Engineer: The target is a DMP19 family protein from Fusobacterium: MEVTEDLWWKTFEKYGEKFAEAKPNYDNLDEKTQEIGVLFQYELDIYNGGFLQAFCNWGYNSYLLEIKALEKIGANNSKRILEECYSVIVKLENDDRLKELWDIPKYLTVEDEEKLNSLDEEYWEDEDNIMEKMYNFYIK

The starting minibinder is: MPTDRINISLMELFLLPEEERKRVLRLLYERVQAYKADPDPDNLPRFGLAPNQDPLITEEMVDMTNEEFAAAIREQQAKRR

Predicted structure:
């Protein structure tokens, strides 16, 4: 079934809202709300500012939840891409220069940025059809 | 300004009252333009800046109603898909 942008937003927007309202304590949400919520927020931020925006806004624990949720809905190409994105920045994980997550882009090389740009473009191609996979897994 | 910090997700921006969203979005837009003109890692706008990409946020969007803004963002994201 083809899932339109309007159907996807109407169906899942409230889960995204609940996820944002719970920040940073997502454990108070049930499992379904955590999964849909993080998937929704990652879609918004990745299409706005790429993986860096999503990761720097939502953090490592949300990244882990996103990876699990992508696997759960069968979006394995998207999962692979985000794991490759994380592999670019993991070298900074314990870097004393990071006072906050949004310091990460300051310490990336040009090569790191080019890799992340390429991965973002690949993610935007949306081979998995994330909207359809979400709808089929959580609604149907 | 309670939201003069620039660390805001797209959903959090959608949830602001309209006048506050316009103010915050104006600040975000201006910081993206300043960074493009004079890149300084200490002044990263932290919103709407993907490397090698035009920013999603246009000056026209700043003055939109919340309903118009949400529709414009949905349309831009649909184009990237």
């Amino acid at each position: 079934m083809e899932v339109t942008e309007d159907l996807w937003w109407k169906t899942f927007e409230k889960y995204g809202e609940k996820f944002a309202e719970a920040k940073p304590n997502y454990d108070n949400l049930d499992e379904k709300t955590q999964e849909i919520g993080v998937l929704f927020q990652y879609e918004l931020d990745i299409y706005n500012g790429g993986f860096l925006q999503a990761f720097c806004n939502w953090g490592y624990n949300s990244y882990l939840l996103e990876i699990k949720a992508l696997e759960k809905i069968g979006a394995n190409n998207s999962k692979r891409i985000l794991e490759e994105c994380y592999s670019v920045i993991v070298k900074l994980e314990n870097d004393d220069r990071l006072k906050e997550l949004w310091d990460i882009p300051k310490y990336l090389t040009v090569e790191d940025e080019e890799k992340l740009n390429s991965l973002d473009e690949e993610y935007w191609e949306d081979e998995d059809n994330i909207m359809e996979k979400m709808y089929n897994f959580y609604i149907k | 300004m309670p939201t003069d910090r620039i660390n805001i997700s797209l959903m959090e921006l959608f949830l602001l009252p309209e006048e506050e969203r316009k103010r915050v979005l104006r600040l975000l837009y201006e910081r993206v333009q300043a960074y493009k003109a004079d890149p300084d890692p200490d002044n990263l706008p932290r919103f709407g800046l993907a490397p090698n990409q035009d920013p999603l946020i246009t000056e026209e969007m700043v003055d939109m109603t919340n309903e118009e803004f949400a529709a414009a963002i949905r349309e831009q994201q649909a184009k990237r898909r």

All structures and binding outcomes here are computed predictions, not assay measurements.

What does the binder edit Arg74Phe do?

Analyst: Predicted binding is weaker, so the start remains the working design. Arg74, in helix 3, lies against target Trp9 and forms a salt bridge with target Glu13. Phenylalanine cannot pair with an acid, which may explain the loss, though the variant has no reliable modelled placement.

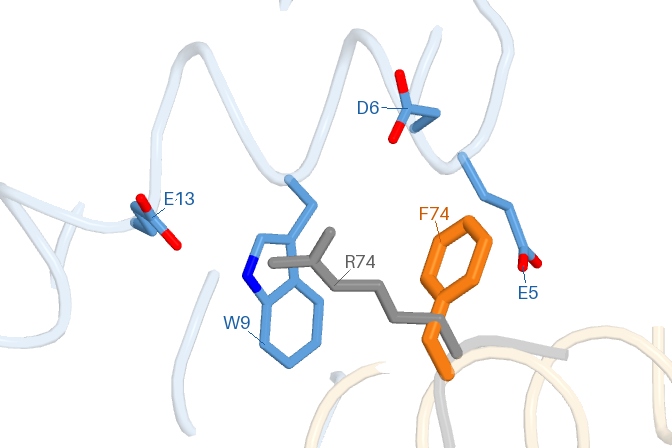
Arg74Phe near target Trp9 and Glu13, with the old side chain gray, the new one orange and target residues blue. In every panel, a dashed line is a polar contact in that particular model; the description keeps to bonds found in a majority of the models.

Engineer: What about Leu10Trp/Glu12Gln in helix 1?

Analyst: Predicted affinity is far lower. Leu10 rests on target Leu44 and hydrogen-bonds through its backbone to target Asp45, while Glu12 pairs with target Lys23. The new contacts are uncertain. Tryptophan's bulk, the missing charge or both could be responsible.

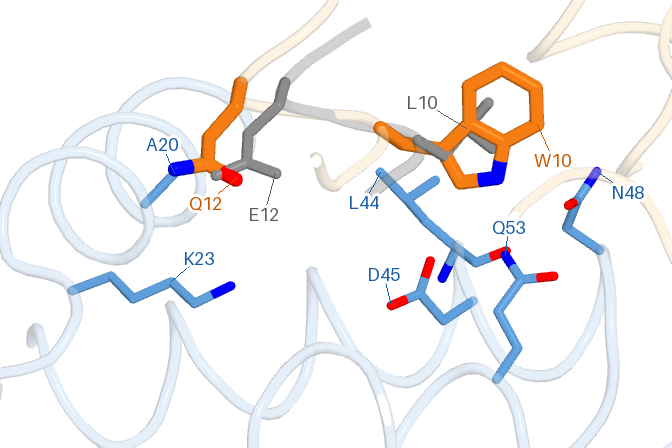
Leu10Trp/Glu12Gln with target Lys23, Leu44 and Asp45.

Engineer: And Arg81Tyr, at the C-terminus?

Analyst: The predicted effect is negative. Arginine bridges target Glu5 and Glu43 and touches target Tyr47 and Met131. The variant cannot be placed with confidence, but an uncharged ring would give up both salt bridges.

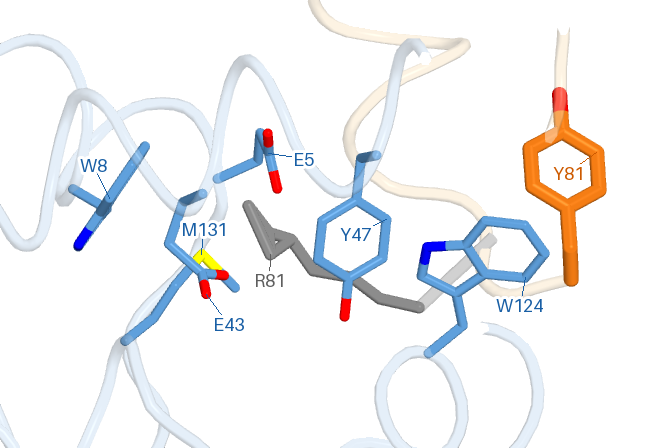
Arg81Tyr laid onto the earlier pose, near target Glu5, Glu43, Tyr47 and Met131.

Engineer: How does Gly48Pro fare?

Analyst: It is predicted to be neutral and is not kept. This loop glycine makes backbone hydrogen bonds to target Asn48 and Gln53. Proline trades them for contact with target Trp102, which may compensate.

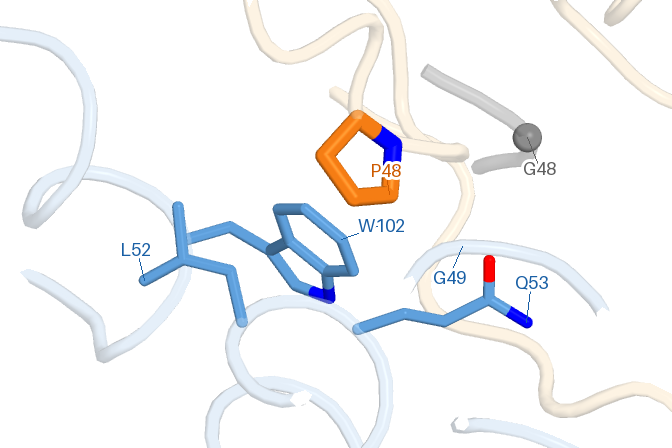
Gly48Pro near target Gln53 and Trp102, with the old binder laid onto the new pose.

Engineer: Further along that loop, what does Gln53Gly do?

Analyst: Predicted affinity is about the same, so glutamine stays. Its contact with target Trp124 disappears, but binder Pro51 now meets that ring, possibly making up the difference.

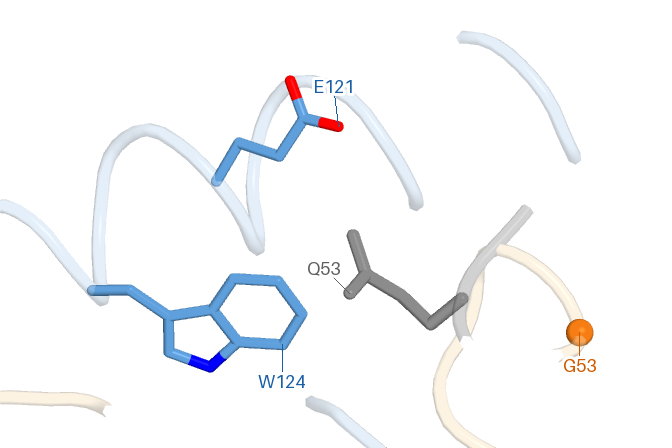
Gln53Gly with target Glu121 and Trp124.

Engineer: What happens with Gln77Leu in helix 3?

Analyst: Predicted binding is stronger, and the edit enters the working design. Glutamine touches target Leu44 and Tyr47 and hydrogen-bonds to the Leu44 backbone. Leucine keeps only the Tyr47 contact, so new interactions do not explain the gain. Perhaps a nonpolar side chain is cheaper to bury beside that ring than an amide, which must shed water.

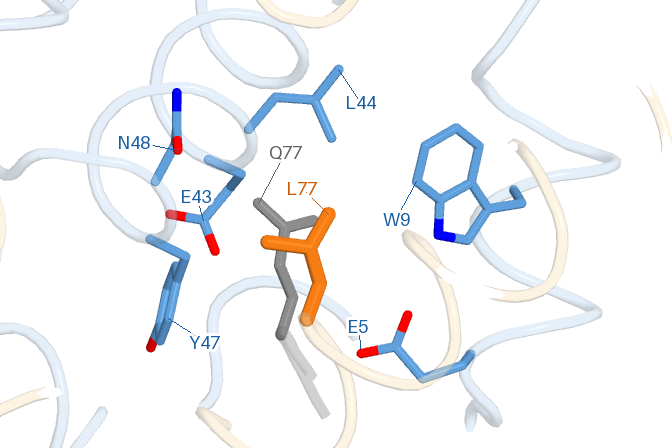
Gln77Leu with target Leu44 and Tyr47.

Engineer: On that background, what about Arg81Glu?

Analyst: It is predicted to be strongly deleterious. No dependable pose emerges, but replacing the positive partner of target Glu5 and Glu43 with another acid plausibly turns attraction into repulsion.

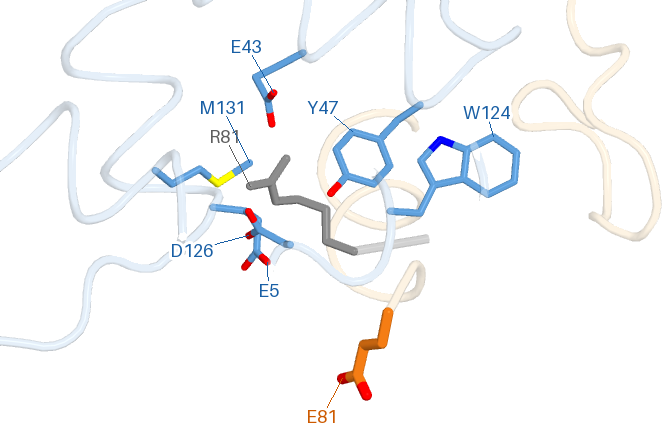
Arg81Glu with target Glu5, Glu43 and Tyr47.

Engineer: And the loop edits Ser9Met/Leu56Ile?

Analyst: Predicted binding is much weaker. Ser9 sits against target Asn57 and Trp58, and Leu56 against target Asn48. Where the replacements sit is unclear. Methionine may be too long, or isoleucine's branching may disturb its loop, and this step cannot separate the two.

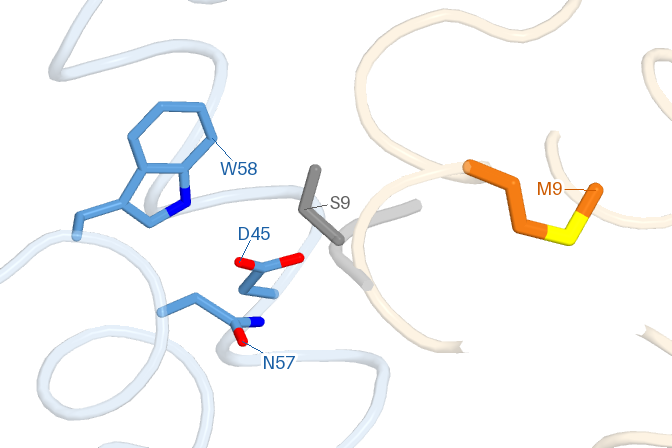
Ser9Met laid onto the earlier pose, near target Asp45, Asn57 and Trp58.

Engineer: What does Phe47Tyr change?

Analyst: Predicted affinity is essentially unchanged, and phenylalanine stays. In the loop it leans on target Asn48, whereas tyrosine only grazes target Asn48 and Gln53. The added hydroxyl seems to find no useful partner.

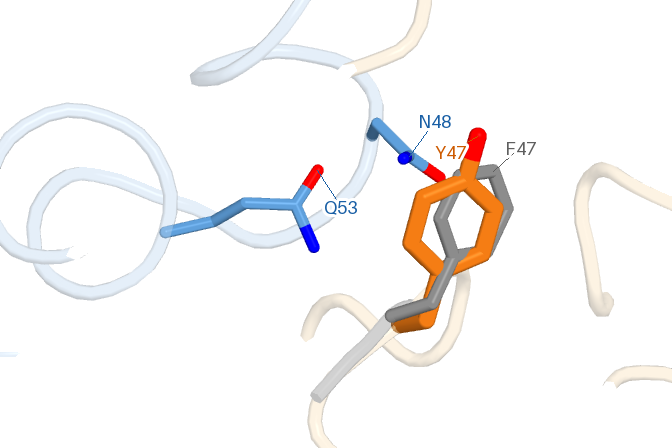
Phe47Tyr with target Asn48 and Gln53.

Engineer: How about Ala78His in helix 3?

Analyst: The predicted effect is neutral, so it is not adopted. Histidine retains alanine's contact with target Glu5 and adds a hydrogen bond to it. That bond may merely replace one to water.

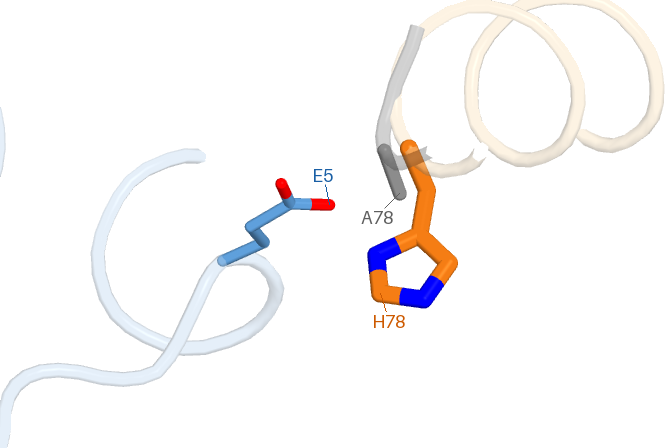
Ala78His with target Glu5.

Engineer: What does Arg81Tyr do with Leu77 in the binder?

Analyst: Predicted affinity is lower than the working design's. Tyrosine still touches target Tyr47 and Met131, but a hydrogen bond to target Glu43 replaces the salt bridges to Glu5 and Glu43. This suggests that packing cannot substitute for positive charge here.

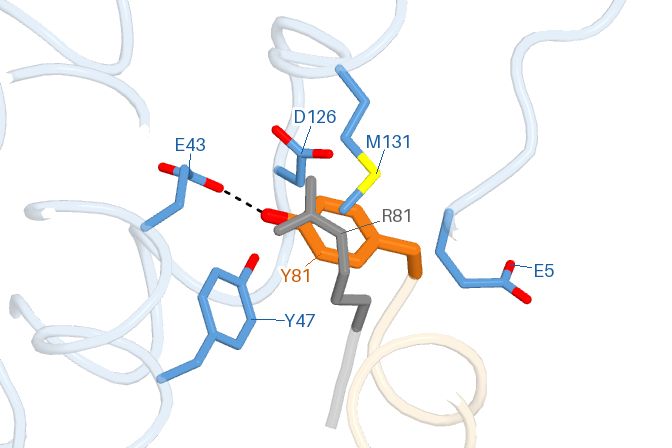
Arg81Tyr with target Glu5, Glu43, Tyr47 and Met131.

Engineer: And Leu10Tyr?

Analyst: It is predicted to be deleterious. Tyrosine preserves the contacts with target Leu44 and Asn48 and hydrogen-bonds to the latter, but the backbone bond to target Asp45 goes. A large ring may shift the start of helix 1, which would also fit the earlier step containing tryptophan.

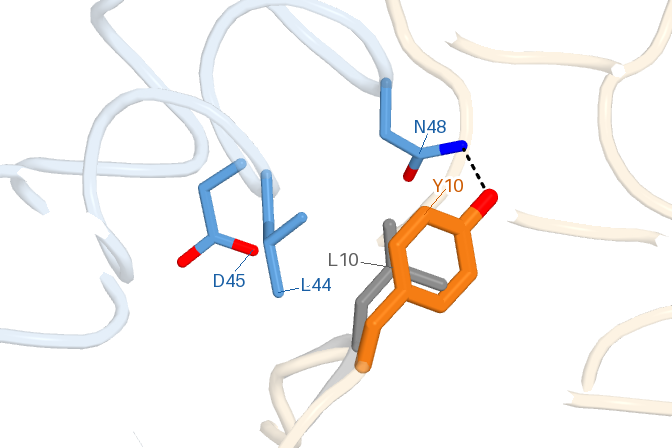
Leu10Tyr with target Leu44, Asp45 and Asn48.

Engineer: What comes of Ser9Ile/Arg74Ile?

Analyst: The predicted effect is strongly negative. The pair adds bulk where serine meets target Asn57 and Trp58, and removes the arginine that engages target Trp9 and Glu13. Either could hurt, and the modelled arrangement is too uncertain to say more.

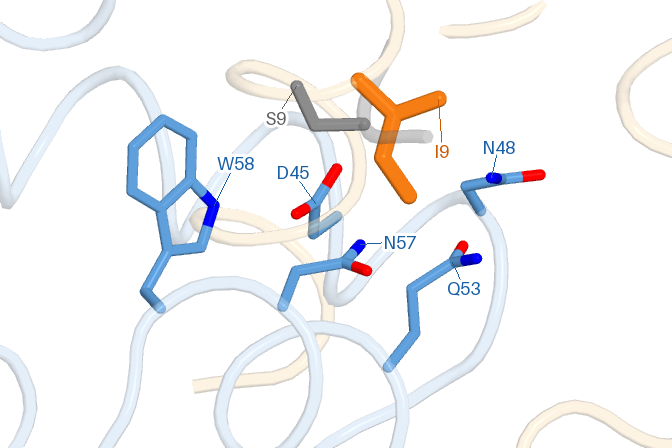
Ser9Ile laid onto the earlier pose, near target Asp45, Asn57 and Trp58.

Engineer: What about Ala50Asn in the loop?

Analyst: Predicted affinity is higher, and the working design takes the edit. Alanine touches target Gly49 and Trp124. Asparagine stays on Trp124 and hydrogen-bonds to target Asn117 and Asp120, so its amide appears to suit the polar rim beside the ring. Binder Gly48 also regains a backbone bond to target Gln53.

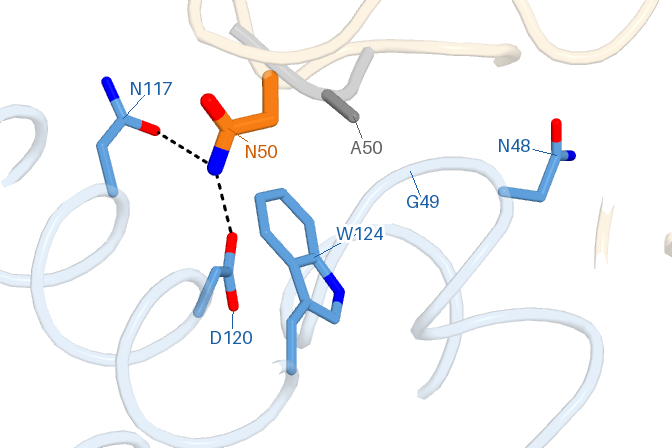
Ala50Asn with target Asn117, Asp120 and Trp124.

Engineer: How does Leu15Met/Ala70Lys fare?

Analyst: The pair is predicted to be beneficial, and both edits carry forward. In helix 1, methionine keeps leucine's contact with target Glu17 and also reaches Glu21. In helix 3, where alanine has no lasting contact, lysine pairs with target Glu13, while binder Arg74 switches from that acid to target Asp6. Covering more of this acidic patch may help, but neither edit can be credited alone.

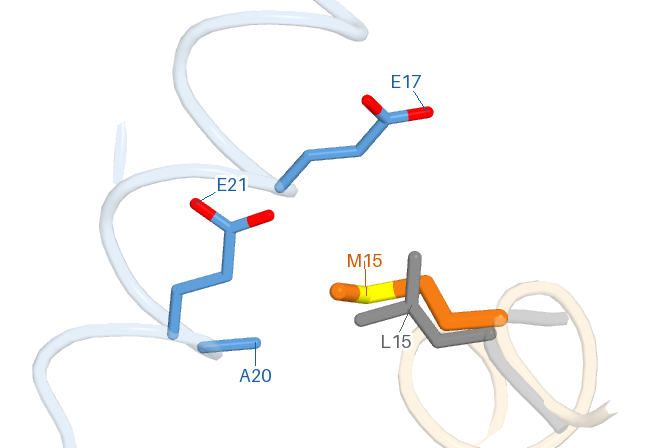
Leu15Met with target Glu17, Ala20 and Glu21.

Engineer: And Gln53Arg?

Analyst: The predicted effect is positive, so it joins the working design. Both side chains lie against target Trp124, but arginine's cation may suit the aromatic ring and nearby acids better. The gain could also be indirect: among other shifts, binder Leu49 now touches target Leu52, and binder Gly48 bonds backbone to backbone with target Asn48.

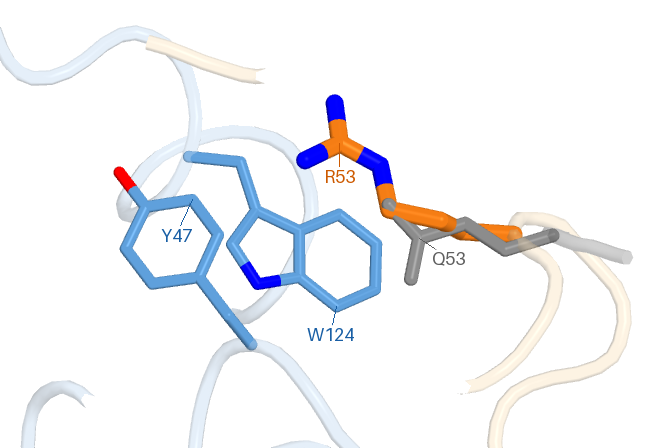
Gln53Arg with target Tyr47 and Trp124.

Engineer: What does Arg46Trp do in the same loop?

Analyst: Predicted binding is weaker. Tryptophan maintains the contact with target Trp102 and adds one with target Gln53, but forfeits the salt bridge to target Glu100. That loss, along with several neighbouring loop contacts, probably outweighs the added surface.

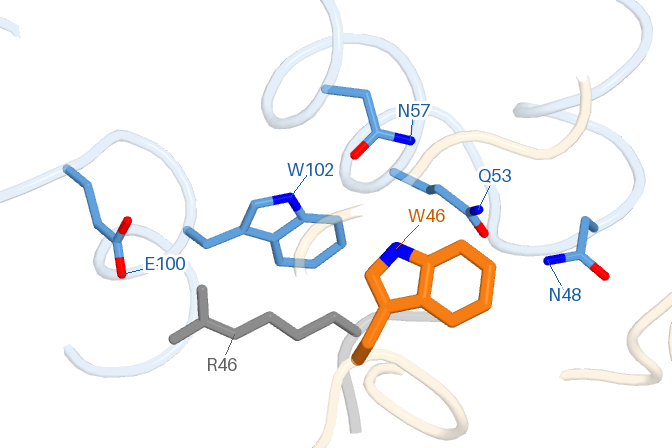
Arg46Trp with target Gln53, Glu100 and Trp102.

Engineer: What about Asp54Lys?

Analyst: The edit is predicted to be deleterious. The loop aspartate only brushes target Tyr47, whereas lysine forms a salt bridge with target Glu121. Other polar contacts appear too, but binder Pro41, Gly48 and Leu49 lose interactions with target Lys106, Asn48 and Leu52, respectively. The new pairing may pull the loop out of a better fit.

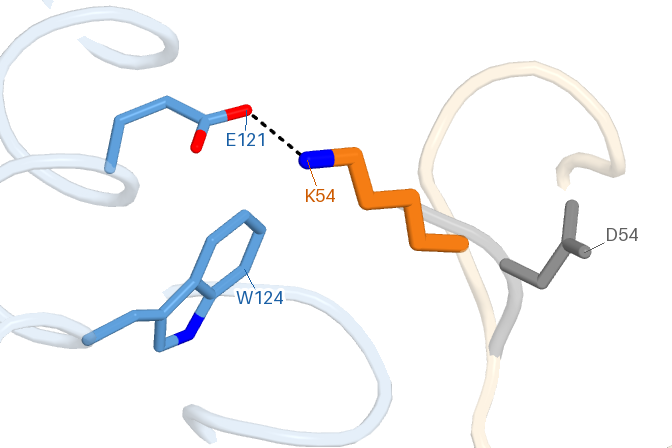
Asp54Lys with target Glu121 and Trp124.

Engineer: And Met11Gln in helix 1?

Analyst: Predicted affinity is much lower. Methionine nestles among target Gly16, Glu17, Phe40, Gln41 and Leu44. Glutamine hydrogen-bonds to Gln41 but loses Gly16, Phe40 and Leu44. Despite its similar length, it is probably too polar for the hydrophobic part of this pocket.

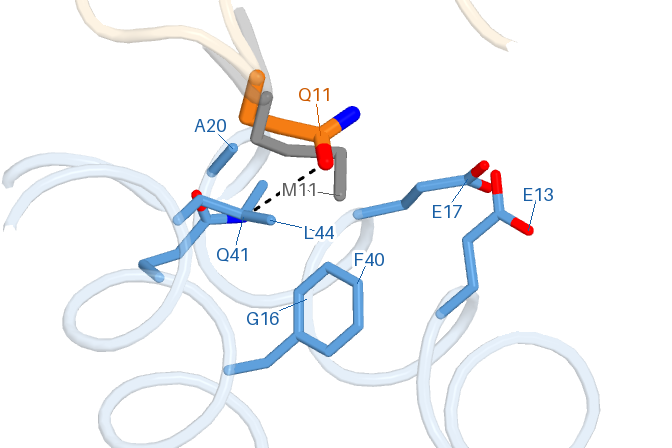
Met11Gln with target Glu17, Phe40, Gln41 and Leu44.

Engineer: Which design is best overall?

Analyst: The one carrying Leu15Met/Ala50Asn/Gln53Arg/Ala70Lys/Gln77Leu, whose predicted binding is far stronger than the start's, with a confidently modelled interface: MPTDRINISLMELFMLPEEERKRVLRLLYERVQAYKADPDPDNLPRFGLNPNRDPLITEEMVDMTNEEFKAAIREQLAKRR

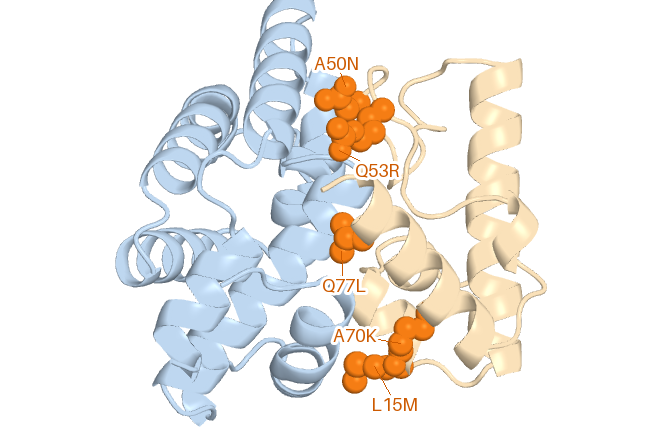
The final complex, with the target pale blue, the binder pale orange and side chains that differ from the start as orange spheres.

Engineer: What does this target want from a binder?

Analyst: In helix 1, the predictions favor nonpolar, non-aromatic side chains at binder positions 10 and 11: leucine on target Leu44 and methionine reaching target Phe40. Along helix 3 and the terminus, they favor Leu77 against target Tyr47 and positive charges facing target acids: Arg81 at Glu5 and Glu43, and Arg74 at Asp6 or Glu13. Binder Lys70 and Met15 are supported only as a pair.

In the loop, they favor Arg46 by target Glu100 and Trp102, a small amide at position 50 for target Asn117 and Asp120, and Arg53 on target Trp124. Binder positions 47, 48 and 78 tolerate the edits tried.

The predictions argue against making Met11 polar, putting a ring at position 10, removing the charge at 46, 74 or 81, or reversing it at 54. Enlarging binder Ser9 is suspect, though it only occurs alongside other edits. An extra hydrogen bond or salt bridge does not by itself raise predicted affinity, so weigh it against the contacts it displaces.